Side-chain swaps in a minibinder against a Polaribacter LytTR-type domain

The target is an HTH LytTR-type domain-containing protein from Polaribacter.

Target sequence: MLIVNDKLLRLKSEKINRIKEDEITLYSENKKENITIHINKLIYITIDGNYASFFIETGNGIKELILRNTLSNILKQIKNYPFIFRCHKSYIINSLFFDKITGNARGYSLKSNRIENKIPVSRSLHKVDLEKLLQK

Starting binder: ELARVRVRIREVEARRIPPGKPYRFVYARARYRDPETGEEHDVLLKIRFEAGKPPRLARAIMQIGSESLEVEADVDLQ

Predicted structure:
Amino acid sequence: MLIVNDKLLRLKSEKINRIKEDEITLYSENKKENITIHINKLIYITIDGNYASFFIETGNGIKELILRNTLSNILKQIKNYPFIFRCHKSYIINSLFFDKITGNARGYSLKSNRIENKIPVSRSLHKVDLEKLLQK
Amino acid sequence: ELARVRVRIREVEARRIPPGKPYRFVYARARYRDPETGEEHDVLLKIRFEAGKPPRLARAIMQIGSESLEVEADVDLQ
Repeated sequence: MLIVNDKLLRLKSEKINRIKEDEITLYSENKKENITIHINKLIYITIDGNYASFFIETGNGIKELILRNTLSNILKQIKNYPFIFRCHKSYIINSLFFDKITGNARGYSLKSNRIENKIPVSRSLHKVDLEKLLQK
Repeated sequence: ELARVRVRIREVEARRIPPGKPYRFVYARARYRDPETGEEHDVLLKIRFEAGKPPRLARAIMQIGSESLEVEADVDLQ
């Protein structure tokens, strides 16, 4: 039936377009492992020793994926996205998920309604810089 | 279904929690063999150690082809 074929073609086209849009593949330092994520669903990345944790919004909550790599190497692959920002030696954020600044000049943190924890900010960043980051 | 794996963690590294921290994470690798297909997959285990508590599994991430998936795992921790 032509109607069935038209539906299948639309579904394939929508899937193909969705897969290409904002999808990136990131590799471990030794390149033996990788993850594929939608960058616009990434909330933040944190480092623990040699392991980077990626926290990703899904339809059912937040998923964690892990790569053995450094934040510096990871940032080189994703800094071309204007909403990706390394706010701290141990954190990279997607600024689109964060809407509140808390703390004071001794230490600022960023809050998001999507996560329970606060993200610390490097002491070298002033409140004005943080406000500009979150406006976009 | 859940992947079942056994992991032996080196005791010295597992017992060292830096001063001032309530816990630390230790990362271990395991292989899981699918009993139905025989395929083997790398699994990265994130294990939480707290002073005075037994270690517990915090996350398990299985590599399947080009994808990484969070999975539930039954892990024997030492």

Every complex described here was modelled, and every binding outcome is a prediction drawn from those models, not a measurement.

The first variant was Glu72Ile, on the binder's fifth strand, where the glutamate had no lasting contact with the target. The modelled interaction got stronger, and this variant became the reference, the design on which further swaps were built. Ile72 made no lasting contact either, but the binder shifted: its Glu39 formed a salt bridge with target Lys12, and its Glu67 and Leu69 met target Lys15 and Leu11. Any benefit was probably indirect.

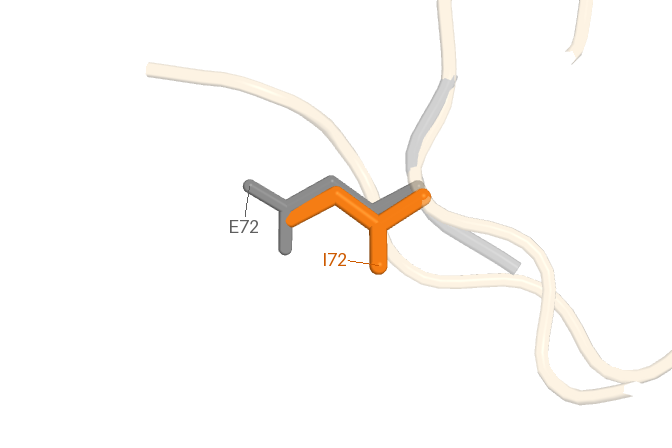
Glu72Ile with the old binder laid onto the new pose, old side chain gray and new orange; target residues, blue in these close-ups, are too distant to appear here. Here and below, any dashes link polar atoms that lie close in one sampled model; the text goes by what most predictions agree on, which may be fewer bonds.

Glu36Asp shortened a binder loop residue that rested against target Asn5. By the model, the variant was less likely to bind, and it was dropped. Asp36 lost that contact, and the binder moved, gaining contacts at the target's N-terminus while its Glu13 let go of target Tyr51 and Arg68. The shorter reach may have unsettled the pose.

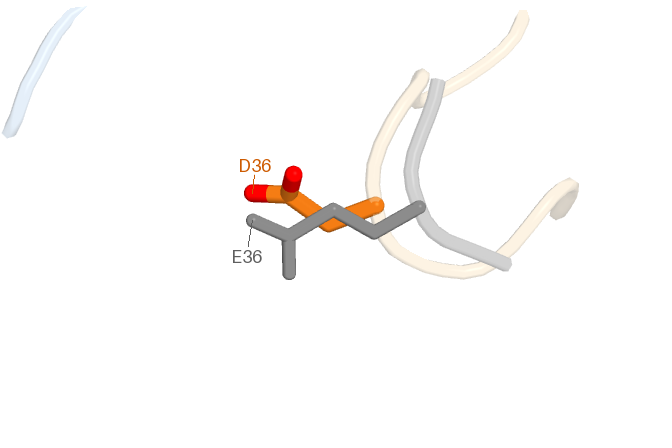
Glu36Asp, with the old binder laid onto the new pose and no target residue near enough to draw.

Ser66Thr added a methyl group to a binder loop residue that only grazed target Lys15, Asn34, Ile35 and Thr36. The modelled interaction became much stronger, making this the reference. Thr66 settled against target Ile35 and Thr36. The pose also shifted, giving up some contacts but bringing binder Gln63 against target Leu65 and Ile66, with a hydrogen bond to the Ile66 backbone. That new seating may have mattered more than the methyl itself.

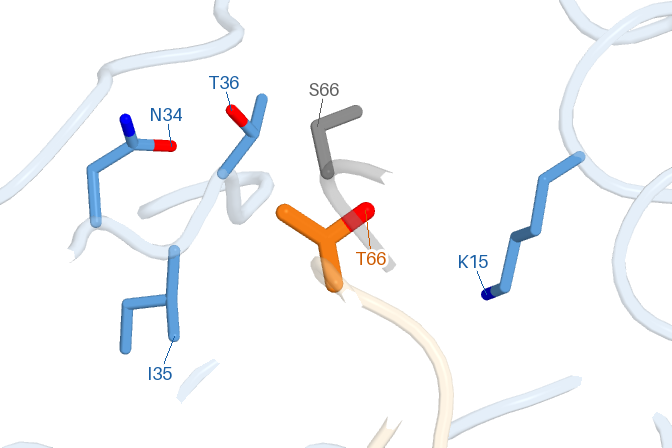
Ser66Thr beside target Lys15, Asn34, Ile35 and Thr36.

Next came Leu69Val, on the binder's fifth strand, where the leucine now lay against target Val4 and Lys7. The model judged binding far less likely, so leucine stayed. Valine only brushed target Leu65, and the binder shifted, losing the Gln63 contacts with target Leu65 and Ile66. A shorter side chain that branches next to the backbone apparently could not support the same pose.

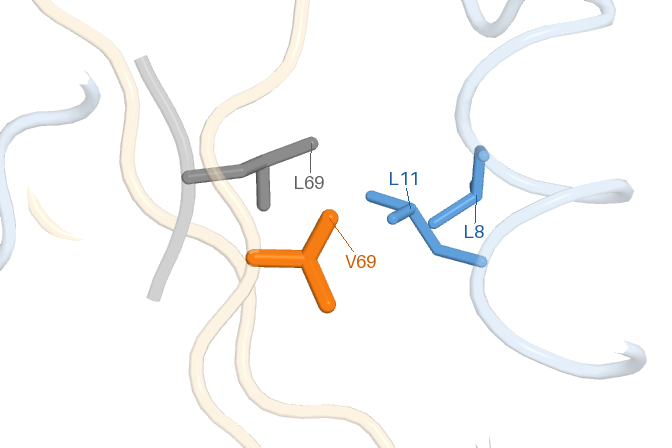
Leu69Val near target Leu8 and Leu11, with the old binder laid onto the new pose.

Glu13Lys + Leu44Met + Val71His changed three binder strands at once. Glu13 had packed and hydrogen-bonded with target Tyr51 and formed a salt bridge with target Arg68; Leu44 had touched target Ile66, and Val71 nothing consistently. The modelled interaction weakened greatly, and the set was discarded. Lys13 and His71 found no stable partner, Met44 lay on target Tyr51 instead, and binder Ile61 lost target Ile66. Reversing a charge beside an arginine is a plausible cause, but the three effects could not be separated.

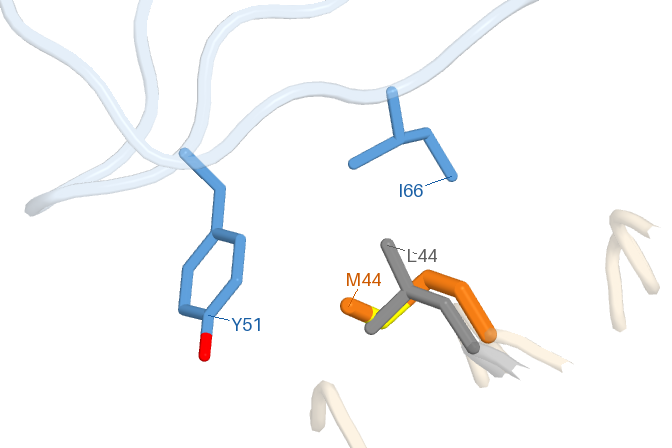
Leu44Met with target Tyr51 and Ile66.

In Tyr27Arg + Tyr32Phe + Leu44Tyr, the first swap replaced a second-strand tyrosine that hydrogen-bonded to target Asp48 and lay against Asp48, Tyr51 and Ile66. Binder Tyr32 had touched target Val4, and Leu44 target Ile66. This variant was much less likely to bind, by the model, and was set aside. Arg27 kept target Tyr51 and paired with Glu64, Phe32 lost its contact, and Tyr44 covered target Tyr51 and Ile66. In the shifted pose, binder Lys46 lost target Glu64 and Ile66. Arg27 may have competed with it for the glutamate, although no swap could be blamed alone.

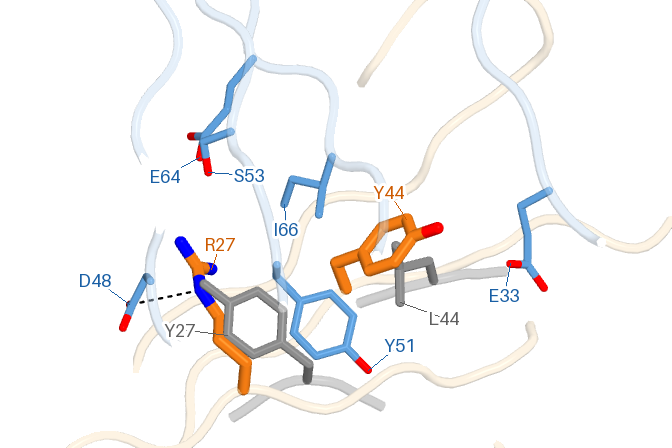
Tyr27Arg and Leu44Tyr among target Glu33, Asp48, Tyr51, Ser53, Glu64 and Ile66.

Leu69Ile returned to the binder leucine that touched target Val4 and Lys7, changing its shape but not its size. The modelled interaction was far weaker, and the reference stood. Ile69 lay against target Leu11, and the binder shifted and again lost its Gln63 contacts, despite new salt bridges to target Lys12. Isoleucine and valine both branch at the beta carbon, which suggests that this position needed leucine's shape as well as its hydrophobicity.

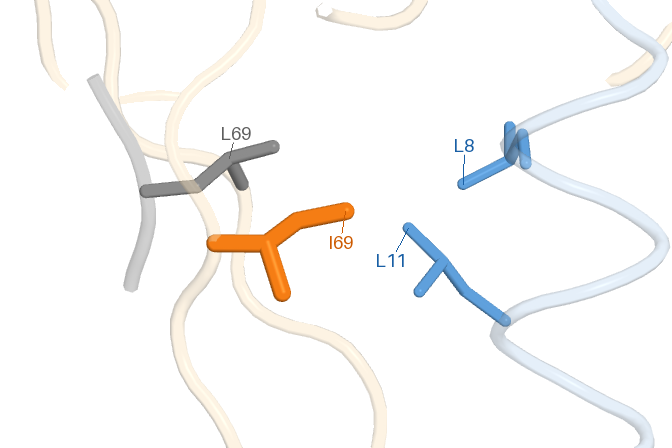
Leu69Ile near target Leu8 and Leu11, with the old binder laid onto the new pose.

Ala28Arg put a long, charged side chain on the binder's second strand, where alanine had no persistent target contact. Binding became much less likely in the model, so alanine was kept. Arg28 found no partner, yet the pose moved, breaking the hydrogen bonds from binder Glu13 to target Tyr51 and from binder Gln63 to target Ile66. The arginine may have crowded the binder's own structure; its contacts offered no explanation.

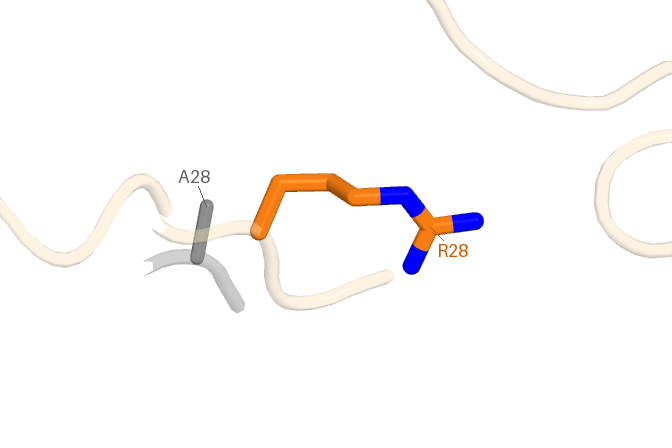
Ala28Arg, with no target residue close enough to show.

Phe25Trp enlarged a ring on the same binder strand that just skimmed target Asp48. The modelled interaction was essentially unchanged, and the reference was retained. Tryptophan also only skimmed Asp48, so the extra surface seemed to go unused.

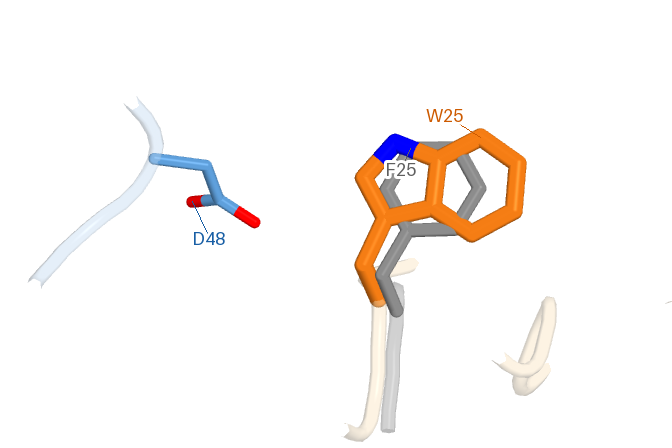
Phe25Trp beside target Asp48.

Tyr32Leu removed the binder's aromatic ring that rested on target Val4. By the model, the variant was far less likely to bind, and it went no further. It could not be placed reliably on the target, leaving no new contacts to interpret. Tyrosine may have steadied the binder or its docking, though the earlier phenylalanine, tested with other swaps, could not show whether the ring or the hydroxyl mattered.

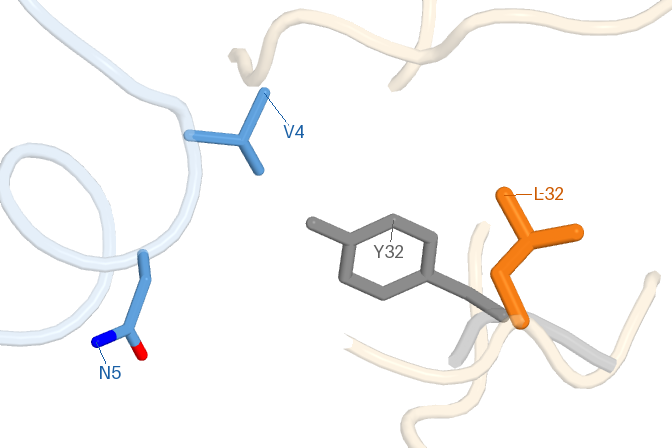
Tyr32Leu near target Val4 and Asn5, with the variant laid onto the earlier design's pose.

Arg15Val + Phe49Leu + Thr66Ser followed. Binder Arg15, on the first strand, had lain against target Asp48 and Gly49 and formed a salt bridge with Asp48. Phe49 had no regular target contact, and Thr66 had touched target Ile35 and Thr36. The modelled interaction strengthened, and all three swaps entered the reference. Val15 and Leu49 made no lasting contacts, while the restored Ser66 hydrogen-bonded to the backbone of target Thr36 and, through its own backbone, to target Lys63. Binder Arg16 was paired with target Asp48, perhaps making Arg15 dispensable. No single swap could take the credit, but threonine was evidently not required in this background.

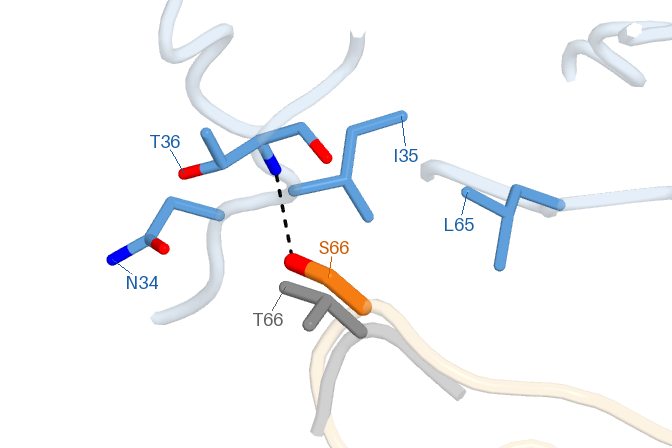
Thr66Ser with target Asn34, Ile35, Thr36 and Leu65.

Ala14Arg replaced a small first-strand binder residue that sat against target Tyr51. The model made binding far less likely, and the swap was rejected. The binder took a different pose altogether, with Arg14 holding no stable contact. There was probably too little room for arginine against the tyrosine ring.

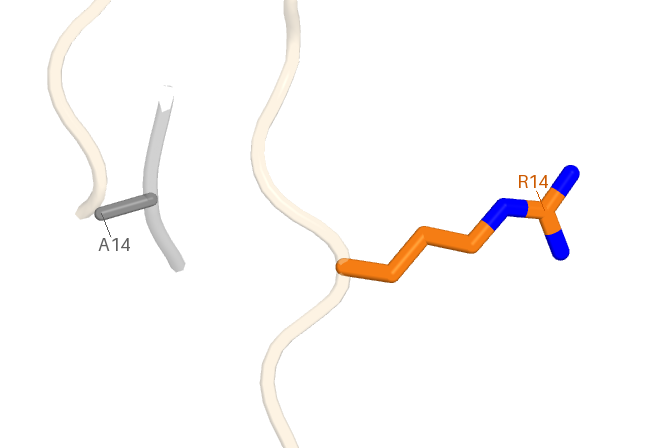
Ala14Arg, with the old binder laid onto the new pose and no target residue within drawing range.

Arg16His + Ile61His + Glu67Trp altered three contacting binder residues. Arg16 had touched target Asp48 and Gly49, with a salt bridge to Asp48; Ile61 had packed against target Ile66; and Glu67 had paired with target Lys63. The modelled interaction got much weaker, leaving the reference in place. In a shifted pose, His16 touched and hydrogen-bonded to target Asp48, His61 moved to target Leu65, and Trp67 lay on target Ser13. Losing the charge pairs and the hydrophobic contact could each have contributed.

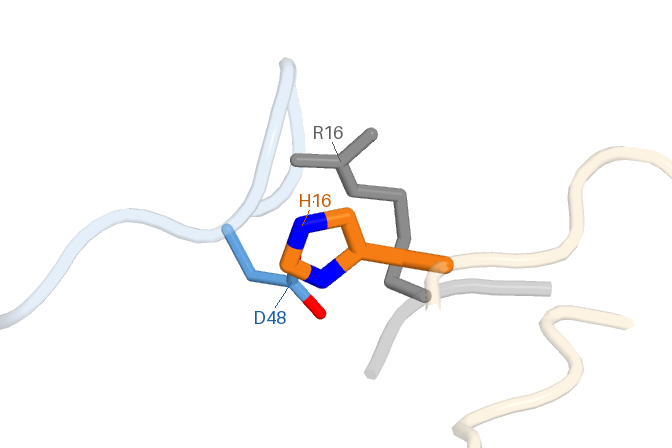
Arg16His beside target Asp48, with the old binder laid onto the new pose.

Phe25Val shrank the binder residue at the fringe of target Asp48. The variant was about as likely to bind, by the model, and phenylalanine remained. Valine made the same glancing contact. With both larger and smaller side chains tolerated, this position seemed to contribute little.

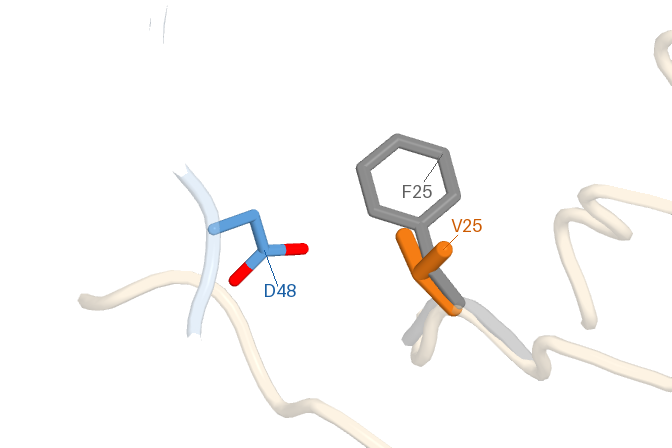
Phe25Val beside target Asp48, with the old binder laid onto the new pose.

Arg29Val took away a second-strand binder arginine that formed a salt bridge with target Glu33. The modelled interaction weakened sharply, and arginine was retained. No dependable pose emerged. Valine has neither the reach nor the charge to pair with that loop glutamate, so the bridge may have been an anchor.

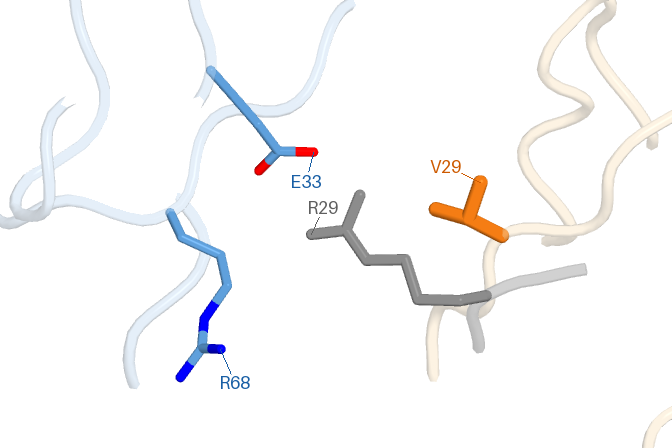
Arg29Val near target Glu33 and Arg68, with the variant laid onto the earlier design's pose.

Lys46Arg changed a third-strand binder residue that paired with target Glu64 and lay along target Ile66. The predicted likelihood of binding hardly moved, so the reference kept lysine. Arginine preserved both contacts and added a hydrogen bond to target Ser53. Either long, positive side chain appeared sufficient, and the extra bond brought no evident gain.

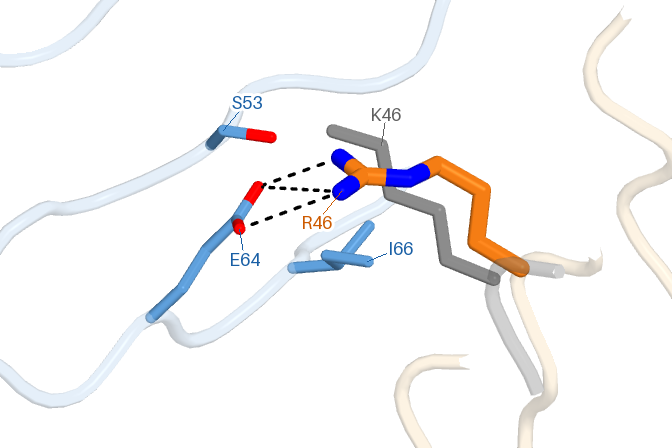
Lys46Arg with target Ser53, Glu64 and Ile66.

The best design overall was therefore the reference set by Arg15Val + Phe49Leu + Thr66Ser. It had a confidently modelled interface and was predicted to be far more likely to bind than the start. With Ser66 restored, it differed from the start only by Arg15Val + Phe49Leu + Glu72Ile, none of which left a residue in lasting contact with the target.

Final binder: ELARVRVRIREVEAVRIPPGKPYRFVYARARYRDPETGEEHDVLLKIRLEAGKPPRLARAIMQIGSESLEVIADVDLQ

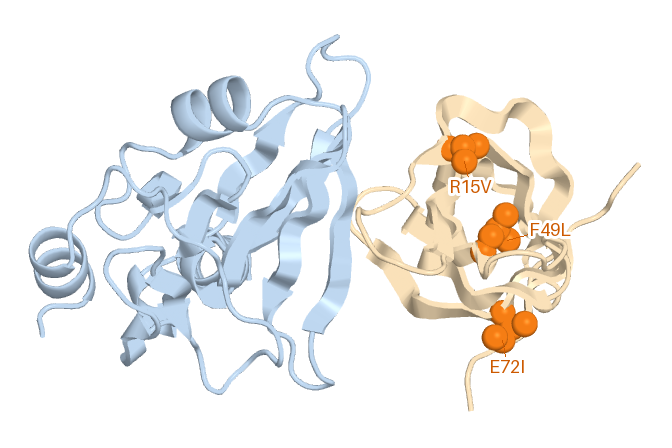
The final complex, with the target pale blue, the binder pale orange and side chains that differ from the start as orange spheres.

For this target, the predictions favor covering Tyr51 and Ile66 with closely fitting side chains. Small Ala14 and aromatic Tyr27 of the binder lay on Tyr51, Glu13 hydrogen-bonded to it, and hydrophobic Leu44 and Ile61 met Ile66. Around that patch, they favor complementary charges: binder Arg16 for target Asp48, Arg29 for Glu33, lysine or arginine at 46 for Glu64, and Glu67 for Lys63. Polar binder residues Gln63, Ser66 and Ser68 supplied hydrogen bonds to the target's backbone. Of these positions, 14 and 29 had the clearest support from single swaps, while most others changed only in groups or not at all.

The predictions also favor keeping binder Tyr32, Glu36 and Leu69, and leave latitude at position 25. They argue against arginine at 14 or 28, beta-branched residues at 69, and removing the positive charge that faces target Glu33.